The starting design is a 77-residue minibinder that lays two helices against 5-hydroxyisourate hydrolase from Beauveria bassiana.

Target: MATQSDLITCHVLDTTAGRPAPNITVRLEGAETKGQPNSAAHTYTSVTDADGRIELWEPAQGENSSLAETLRAIERKSQWRLTFDTEPYFGGGNNNNNIFFPEVVVVFGVNPGQNYHVPLLLSPFSYTTYRGS

Starting design: GEISERIRLLRPEAGGKYTVIVSSPNRTVEREFPDAAVAEALARQLAADMAAAGDEVTDEKLEKAETILEALLEDLQ

Co-folded model of the target and the binder:
Amino acid sequence: MATQSDLITCHVLDTTAGRPAPNITVRLEGAETKGQPNSAAHTYTSVTDADGRIELWEPAQGENSSLAETLRAIERKSQWRLTFDTEPYFGGGNNNNNIFFPEVVVVFGVNPGQNYHVPLLLSPFSYTTYRGS
Amino acid sequence: GEISERIRLLRPEAGGKYTVIVSSPNRTVEREFPDAAVAEALARQLAADMAAAGDEVTDEKLEKAETILEALLEDLQ
Repeated sequence: MATQSDLITCHVLDTTAGRPAPNITVRLEGAETKGQPNSAAHTYTSVTDADGRIELWEPAQGENSSLAETLRAIERKSQWRLTFDTEPYFGGGNNNNNIFFPEVVVVFGVNPGQNYHVPLLLSPFSYTTYRGS
Repeated sequence: GEISERIRLLRPEAGGKYTVIVSSPNRTVEREFPDAAVAEALARQLAADMAAAGDEVTDEKLEKAETILEALLEDLQ
């Protein structure tokens, strides 16, 4: 069966190396923008593939709903956070000397029913992100 | 607008495409993008990469930049 992508997708490119950045673990957390002070966030994880892409998310431990189910249930604006675990990518064989970005955090707003593609252009001392969709 | 001597961003006057231009001493690569977000982000990131290195754009760096330009164009399809 063909799989579809989630409404929130990523593409990580290593602009210094001139290639995609595979095997980066990413956490995605979100809730409605006006959530209650004690409301739990929904949490998902994924790993960039050989092309540096994330198209589908898995519920993190304790999360009972798929991202698609959660996004369908949210009727108002929500706020989401991507956390890219870039430390292993930069320092996997060198025991973390001089890693400037051990993680990259991107916070963005989501409106119901819209697609969000979030590229990350990544280098050892600079990164850029933008809304791709 | 010109981001640096070797990396340029040409903005359309009306409804056209954004052109990212990257030059080494020996050749120039340019690619068109439909909107400002990808073009501006790419030009700024490449300029920052090159500024951090302190080096001019070599042919090797140009080839790497060309690969990134094409990967981002693929995202738009």

The binder's first helix runs from target Y130 across the strand carrying S126 and T128 to T15. The second covers target G18 and L13 and reaches H11, R53 and H117. All structures and outcomes here are computed predictions, judged at the interface rather than measured. Each mutant is built on and compared with the incumbent, the best design so far.

Problem: Binder V38, in the first helix, rests against target Y130. What does V38P do?

Solution: It outperforms the starting design in silico and becomes the incumbent. Proline keeps the Y130 contact, and binder L42 now meets target L121. Proline often suits the start of a helix, so its rigidity may help position this one.

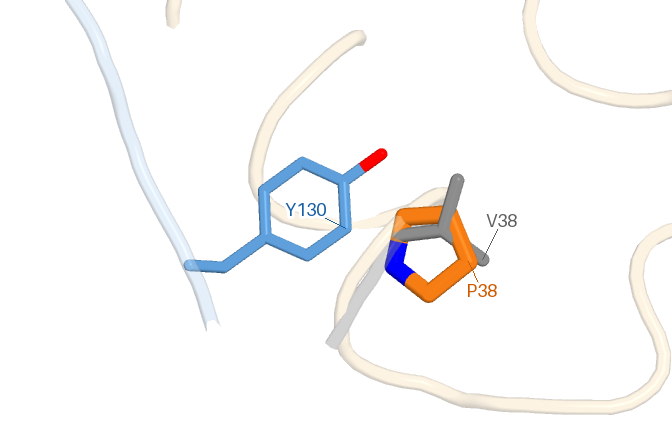
V38P beside target Y130, with the old side chain gray, the new one orange and the target blue. Only one of the repeated predictions is pictured each time, with dashes for its possible hydrogen bonds; only those that persist from model to model count as bonds in the text.

Problem: Binder Q45 hydrogen-bonds to target T15, S123, S126 and T128, and binder D49 to T15 and S123. How does Q45E+D49V fare?

Solution: It underperforms badly in silico, with no reliable pose. Glutamate lacks glutamine's hydrogen-bond donor and valine has no polar group, so either could disrupt this network.

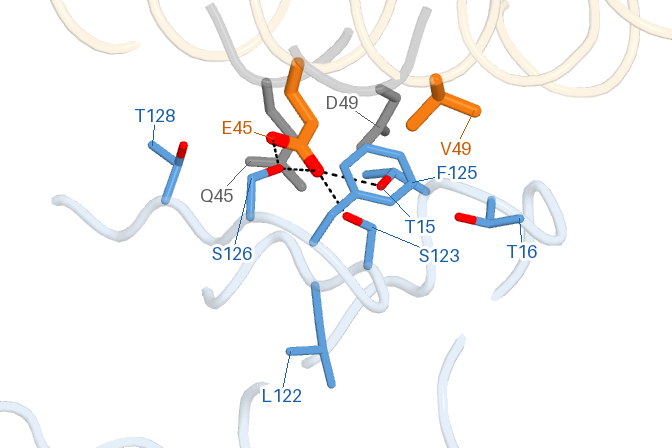
Q45E+D49V with target residues including T15, S123, S126 and T128.

Problem: What if D49, the binder's link to target T15 and S123, is lengthened by D49E alone?

Solution: The mutant ties in silico and is not kept. Glutamate holds T15 and trades S123 for T16, apparently an even exchange.

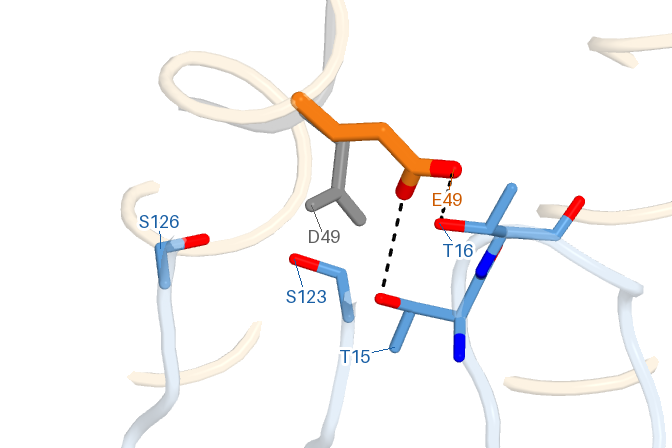
D49E with target T15, T16, S123 and S126.

Problem: Binder L72, in the second helix, sits against target L13 and L121. What follows from L72W?

Solution: It underperforms in silico. Tryptophan keeps L121 but leaves L13, reaching target P119, T128, T129 and Y130, while binder A37 and A41 lose Y130. The large ring probably crowds the first helix.

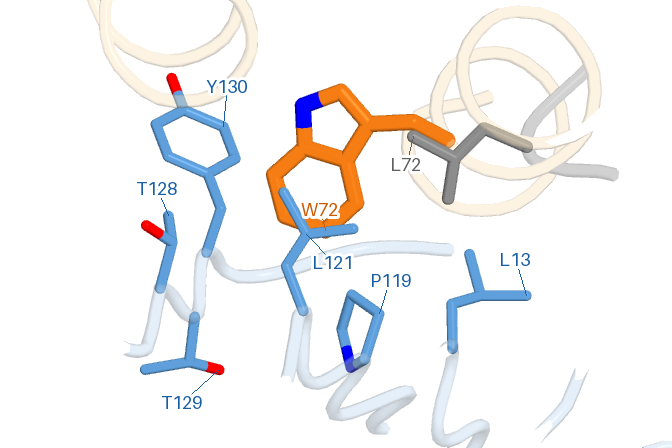
L72W among target L13, P119, L121, T128, T129 and Y130.

Problem: Binder T67 lies on target G18, while binder D75 hydrogen-bonds to target H11 and H117 and forms a salt bridge with R53. What about T67Q+D75N?

Solution: In silico, the pair underperforms by a wide margin. Q67 only grazes the target, and N75 bonds to H11 and R53 but loses H117 and the salt bridge. The missing charge is a plausible cause, though either mutation could contribute.

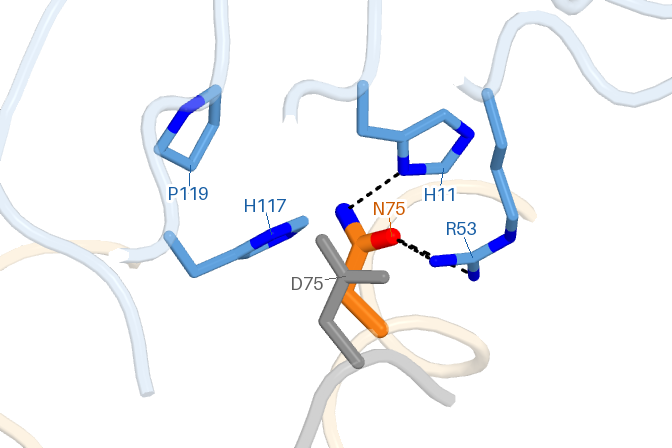
D75N near target H11, R53, H117 and P119.

Problem: Binder D49 bonds to target T15 and S123, and binder K64 leans on target A17 and G18. How does D49L+K64H compare?

Solution: It heavily underperforms in silico, and its placement is uncertain. Leucine cannot replace aspartate's hydrogen bonds, which may be the trouble, but histidine's share is unknown.

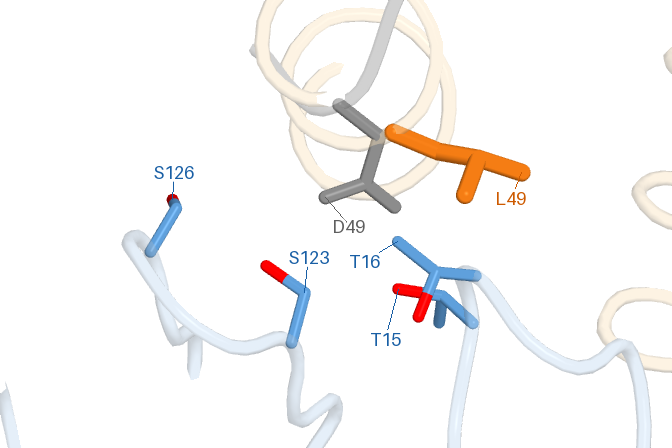
D49L, overlaid on the earlier design's pose, with target T15, T16, S123 and S126.

Problem: Binder L76, at the end of the second helix, just brushes target S133. Does L76N matter?

Solution: It performs about the same in silico and is set aside. Asparagine hydrogen-bonds to S133, but a bond at this edge may be worth little more than one to water.

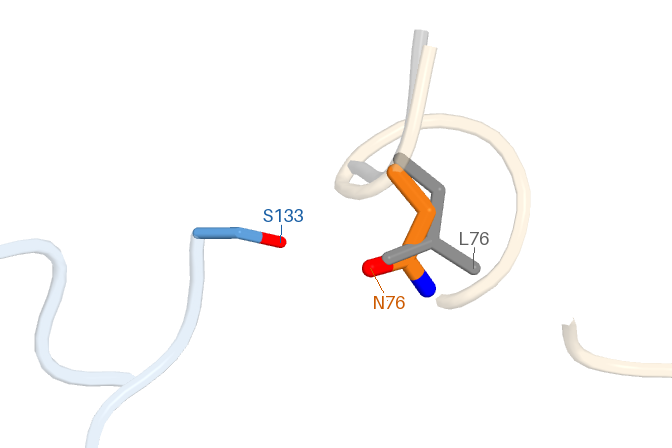
L76N beside target S133.

Problem: Binder A37 and P38 both press on target Y130. What comes of A37G+P38N?

Solution: The mutant falls well short, underperforming the incumbent in silico. N38 touches and hydrogen-bonds to Y130, but G37 hardly reaches it, and binder Q45 loses bonds to target S123 and the T128 backbone. Losing alanine's methyl group and proline's rigidity may loosen the helix.

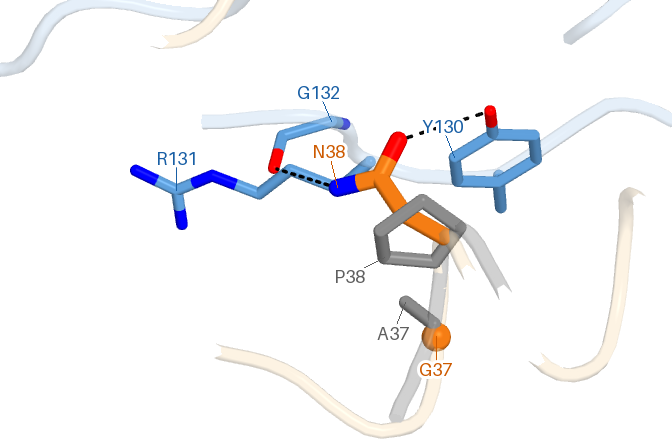
A37G+P38N near target Y130, R131 and G132.

Problem: Binder R44 skims target T128, and binder T67 lies on target G18. What is the effect of R44H+T67V?

Solution: This pair outperforms the incumbent in silico and replaces it. H44 makes no lasting contact, while V67 stays on G18. Valine has threonine's shape without the hydroxyl, which may suit a glycine surface, but the gain cannot be assigned to either mutation.

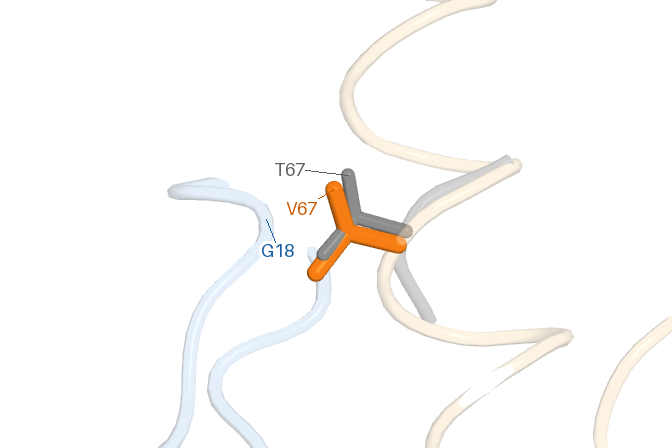
T67V against target G18.

Problem: Binder D49 still bonds to target T15 and S123. What happens when D49N removes its charge?

Solution: The result is a draw in silico, so aspartate stays. Asparagine keeps both partners and also bonds to the T15 backbone. Hydrogen bonding seems to matter more here than charge.

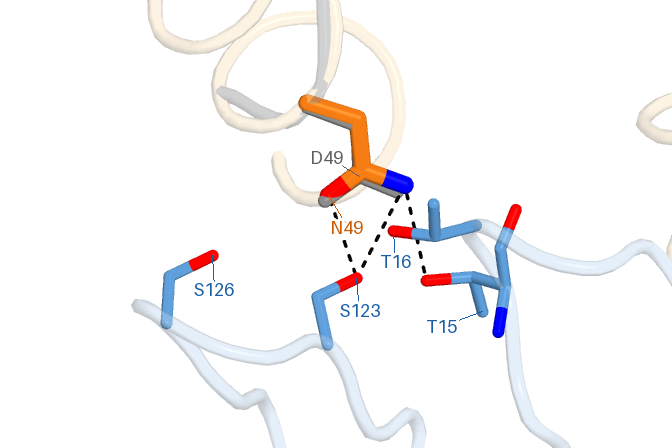
D49N with target T15, T16, S123 and S126.

Problem: Binder I68 nestles among target L13, T15, G18 and R19, while binder E74 is marginally in touch with target R53. How does I68Y+E74Q do?

Solution: It underperforms sharply in silico. Q74 remains peripheral, Y68 retains only G18, and binder K64 loses target A17 and G18. The ring may be too big to let this helix lie close.

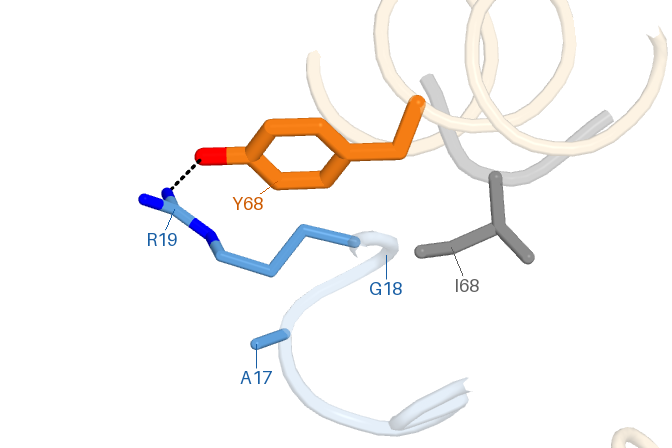
I68Y near target A17, G18 and R19, with the old binder overlaid on the new pose.

Problem: Binder K64 covers target A17 and G18, and binder V67 also meets G18. Where does K64T+V67S land?

Solution: Far behind: it underperforms in silico. Both positions keep their partners, and T64 adds target T16, so these contacts do not explain the drop. Shorter, polar side chains may simply bury less surface.

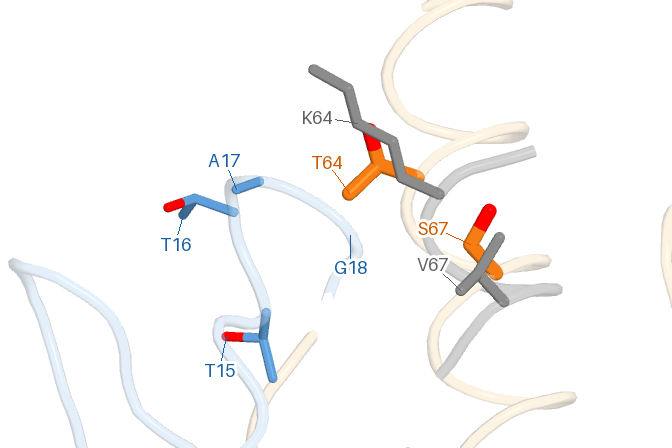
K64T+V67S with target T15, T16, A17 and G18.

Problem: Binder E13 sits in a loop with no persistent target contact. What does E13D change?

Solution: The mutant is roughly level in silico and is not adopted. Aspartate keeps the charge and likewise stays clear of the target.

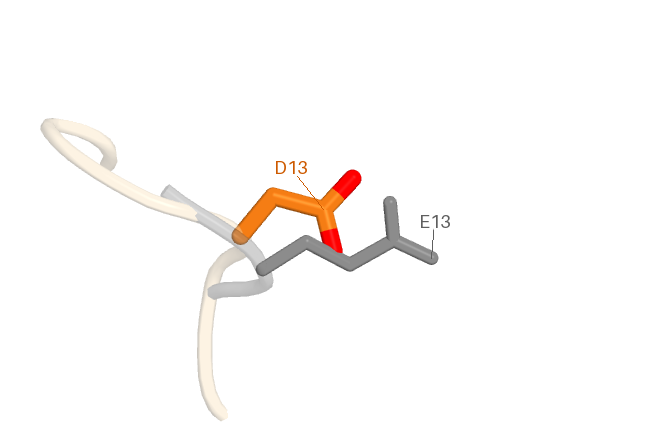
E13D, with no target residue near enough to draw.

Problem: Binder L46 has no regular target partner, whereas binder I68 touches target L13, T15, G18 and R19. What results from L46N+I68L?

Solution: In silico, it underperforms markedly. N46 grazes target T15, and L68 keeps all but R19. Such modest shifts leave the cause unclear; isoleucine's shape may matter, or L46 may support the binder's own fold.

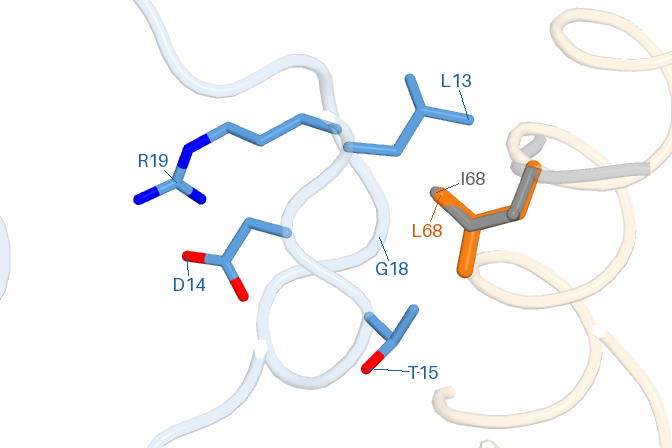
I68L among target L13, D14, T15, G18 and R19.

Problem: Binder V67 rests on target G18, and binder D75 engages target H11, R53 and H117. How does V67L+D75Y perform?

Solution: It underperforms severely in silico. L67 leaves the target. Y75 touches target H11, P20 and D51 and makes backbone-mediated hydrogen bonds with H11 and R53, but H117 and the salt bridge are gone. This again suggests a need for acid at 75, though position 67 changes too.

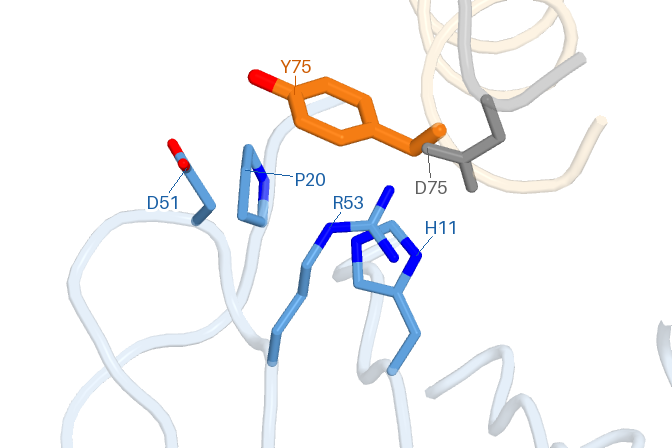
D75Y near target H11, P20, D51 and R53, with the old binder overlaid on the new pose.

Problem: Binder V67 and I68 share target G18, with I68 also reaching L13, T15 and R19. What does V67N+I68W bring?

Solution: The pair underperforms greatly in silico. N67 has no stable contact, and W68 keeps only T15 and G18. Like tyrosine, tryptophan loses L13, suggesting that aromatic rings fit poorly here.

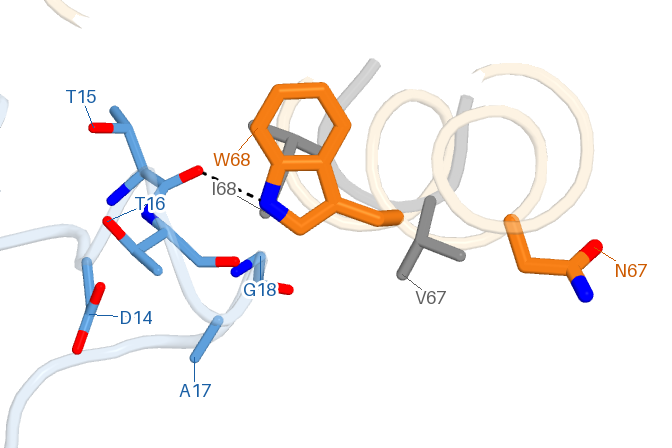
V67N+I68W along target D14 to G18, with the old binder overlaid on the new pose.

Problem: Binder E2, in a loop, has no consistent target contact, and binder L42 meets target L121. What about E2V+L42V?

Solution: It outperforms in silico and takes over as incumbent. V2 stays off the target and V42 keeps L121, while binder Q45 loses its bond to target S123 and binder I68 loses target R19. The contacts do not explain the gain, though a smaller residue at 42 might fit more comfortably.

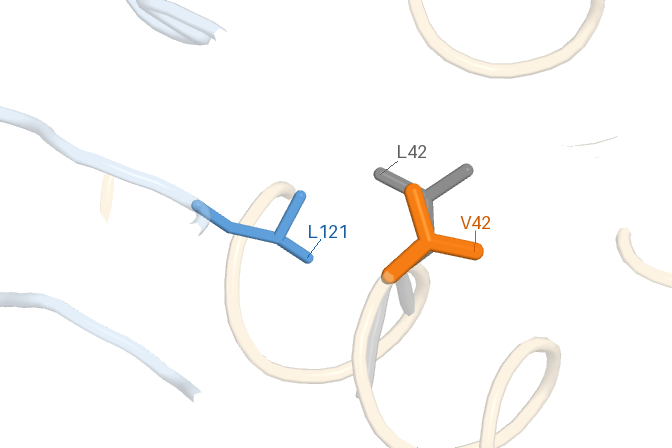
L42V against target L121.

The best design overall carries E2V+V38P+L42V+R44H+T67V. It far outperforms the start in silico, with a confidently predicted interface.

Final design: GVISERIRLLRPEAGGKYTVIVSSPNRTVEREFPDAAPAEAVAHQLAADMAAAGDEVTDEKLEKAEVILEALLEDLQ

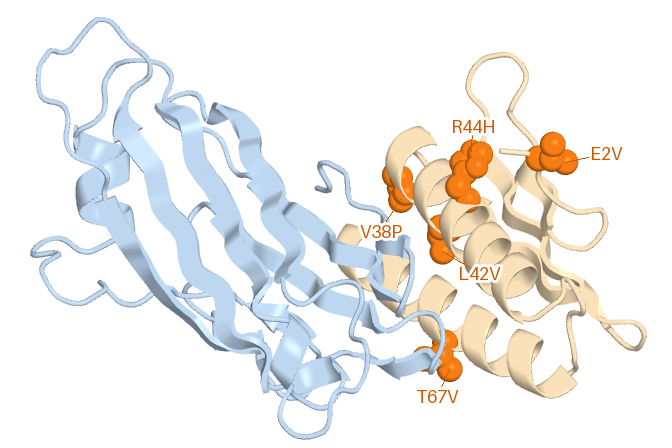
The final complex, with the target pale blue, the binder pale orange and the changed side chains as orange spheres.

For this target, the predictions favor compact nonpolar side chains: binder A37, P38 and A41 on target Y130; binder V42, I68, A71 and L72 over target L13 and L121; and binder V67 beside K64 at target G18. They also favor polar anchors: binder Q45 bonding to target S126 and T128, aspartate, asparagine or glutamate at binder 49 facing target T15, and binder D75 among target H11, R53 and H117.

They discourage tryptophan at binder 72 and, on the weaker evidence of paired mutations, aromatics at 68, nonpolar residues at 49, loss of the charge at 75 and loosening of the helix at 37 and 38. Extra contacts alone do not ensure better predicted binding.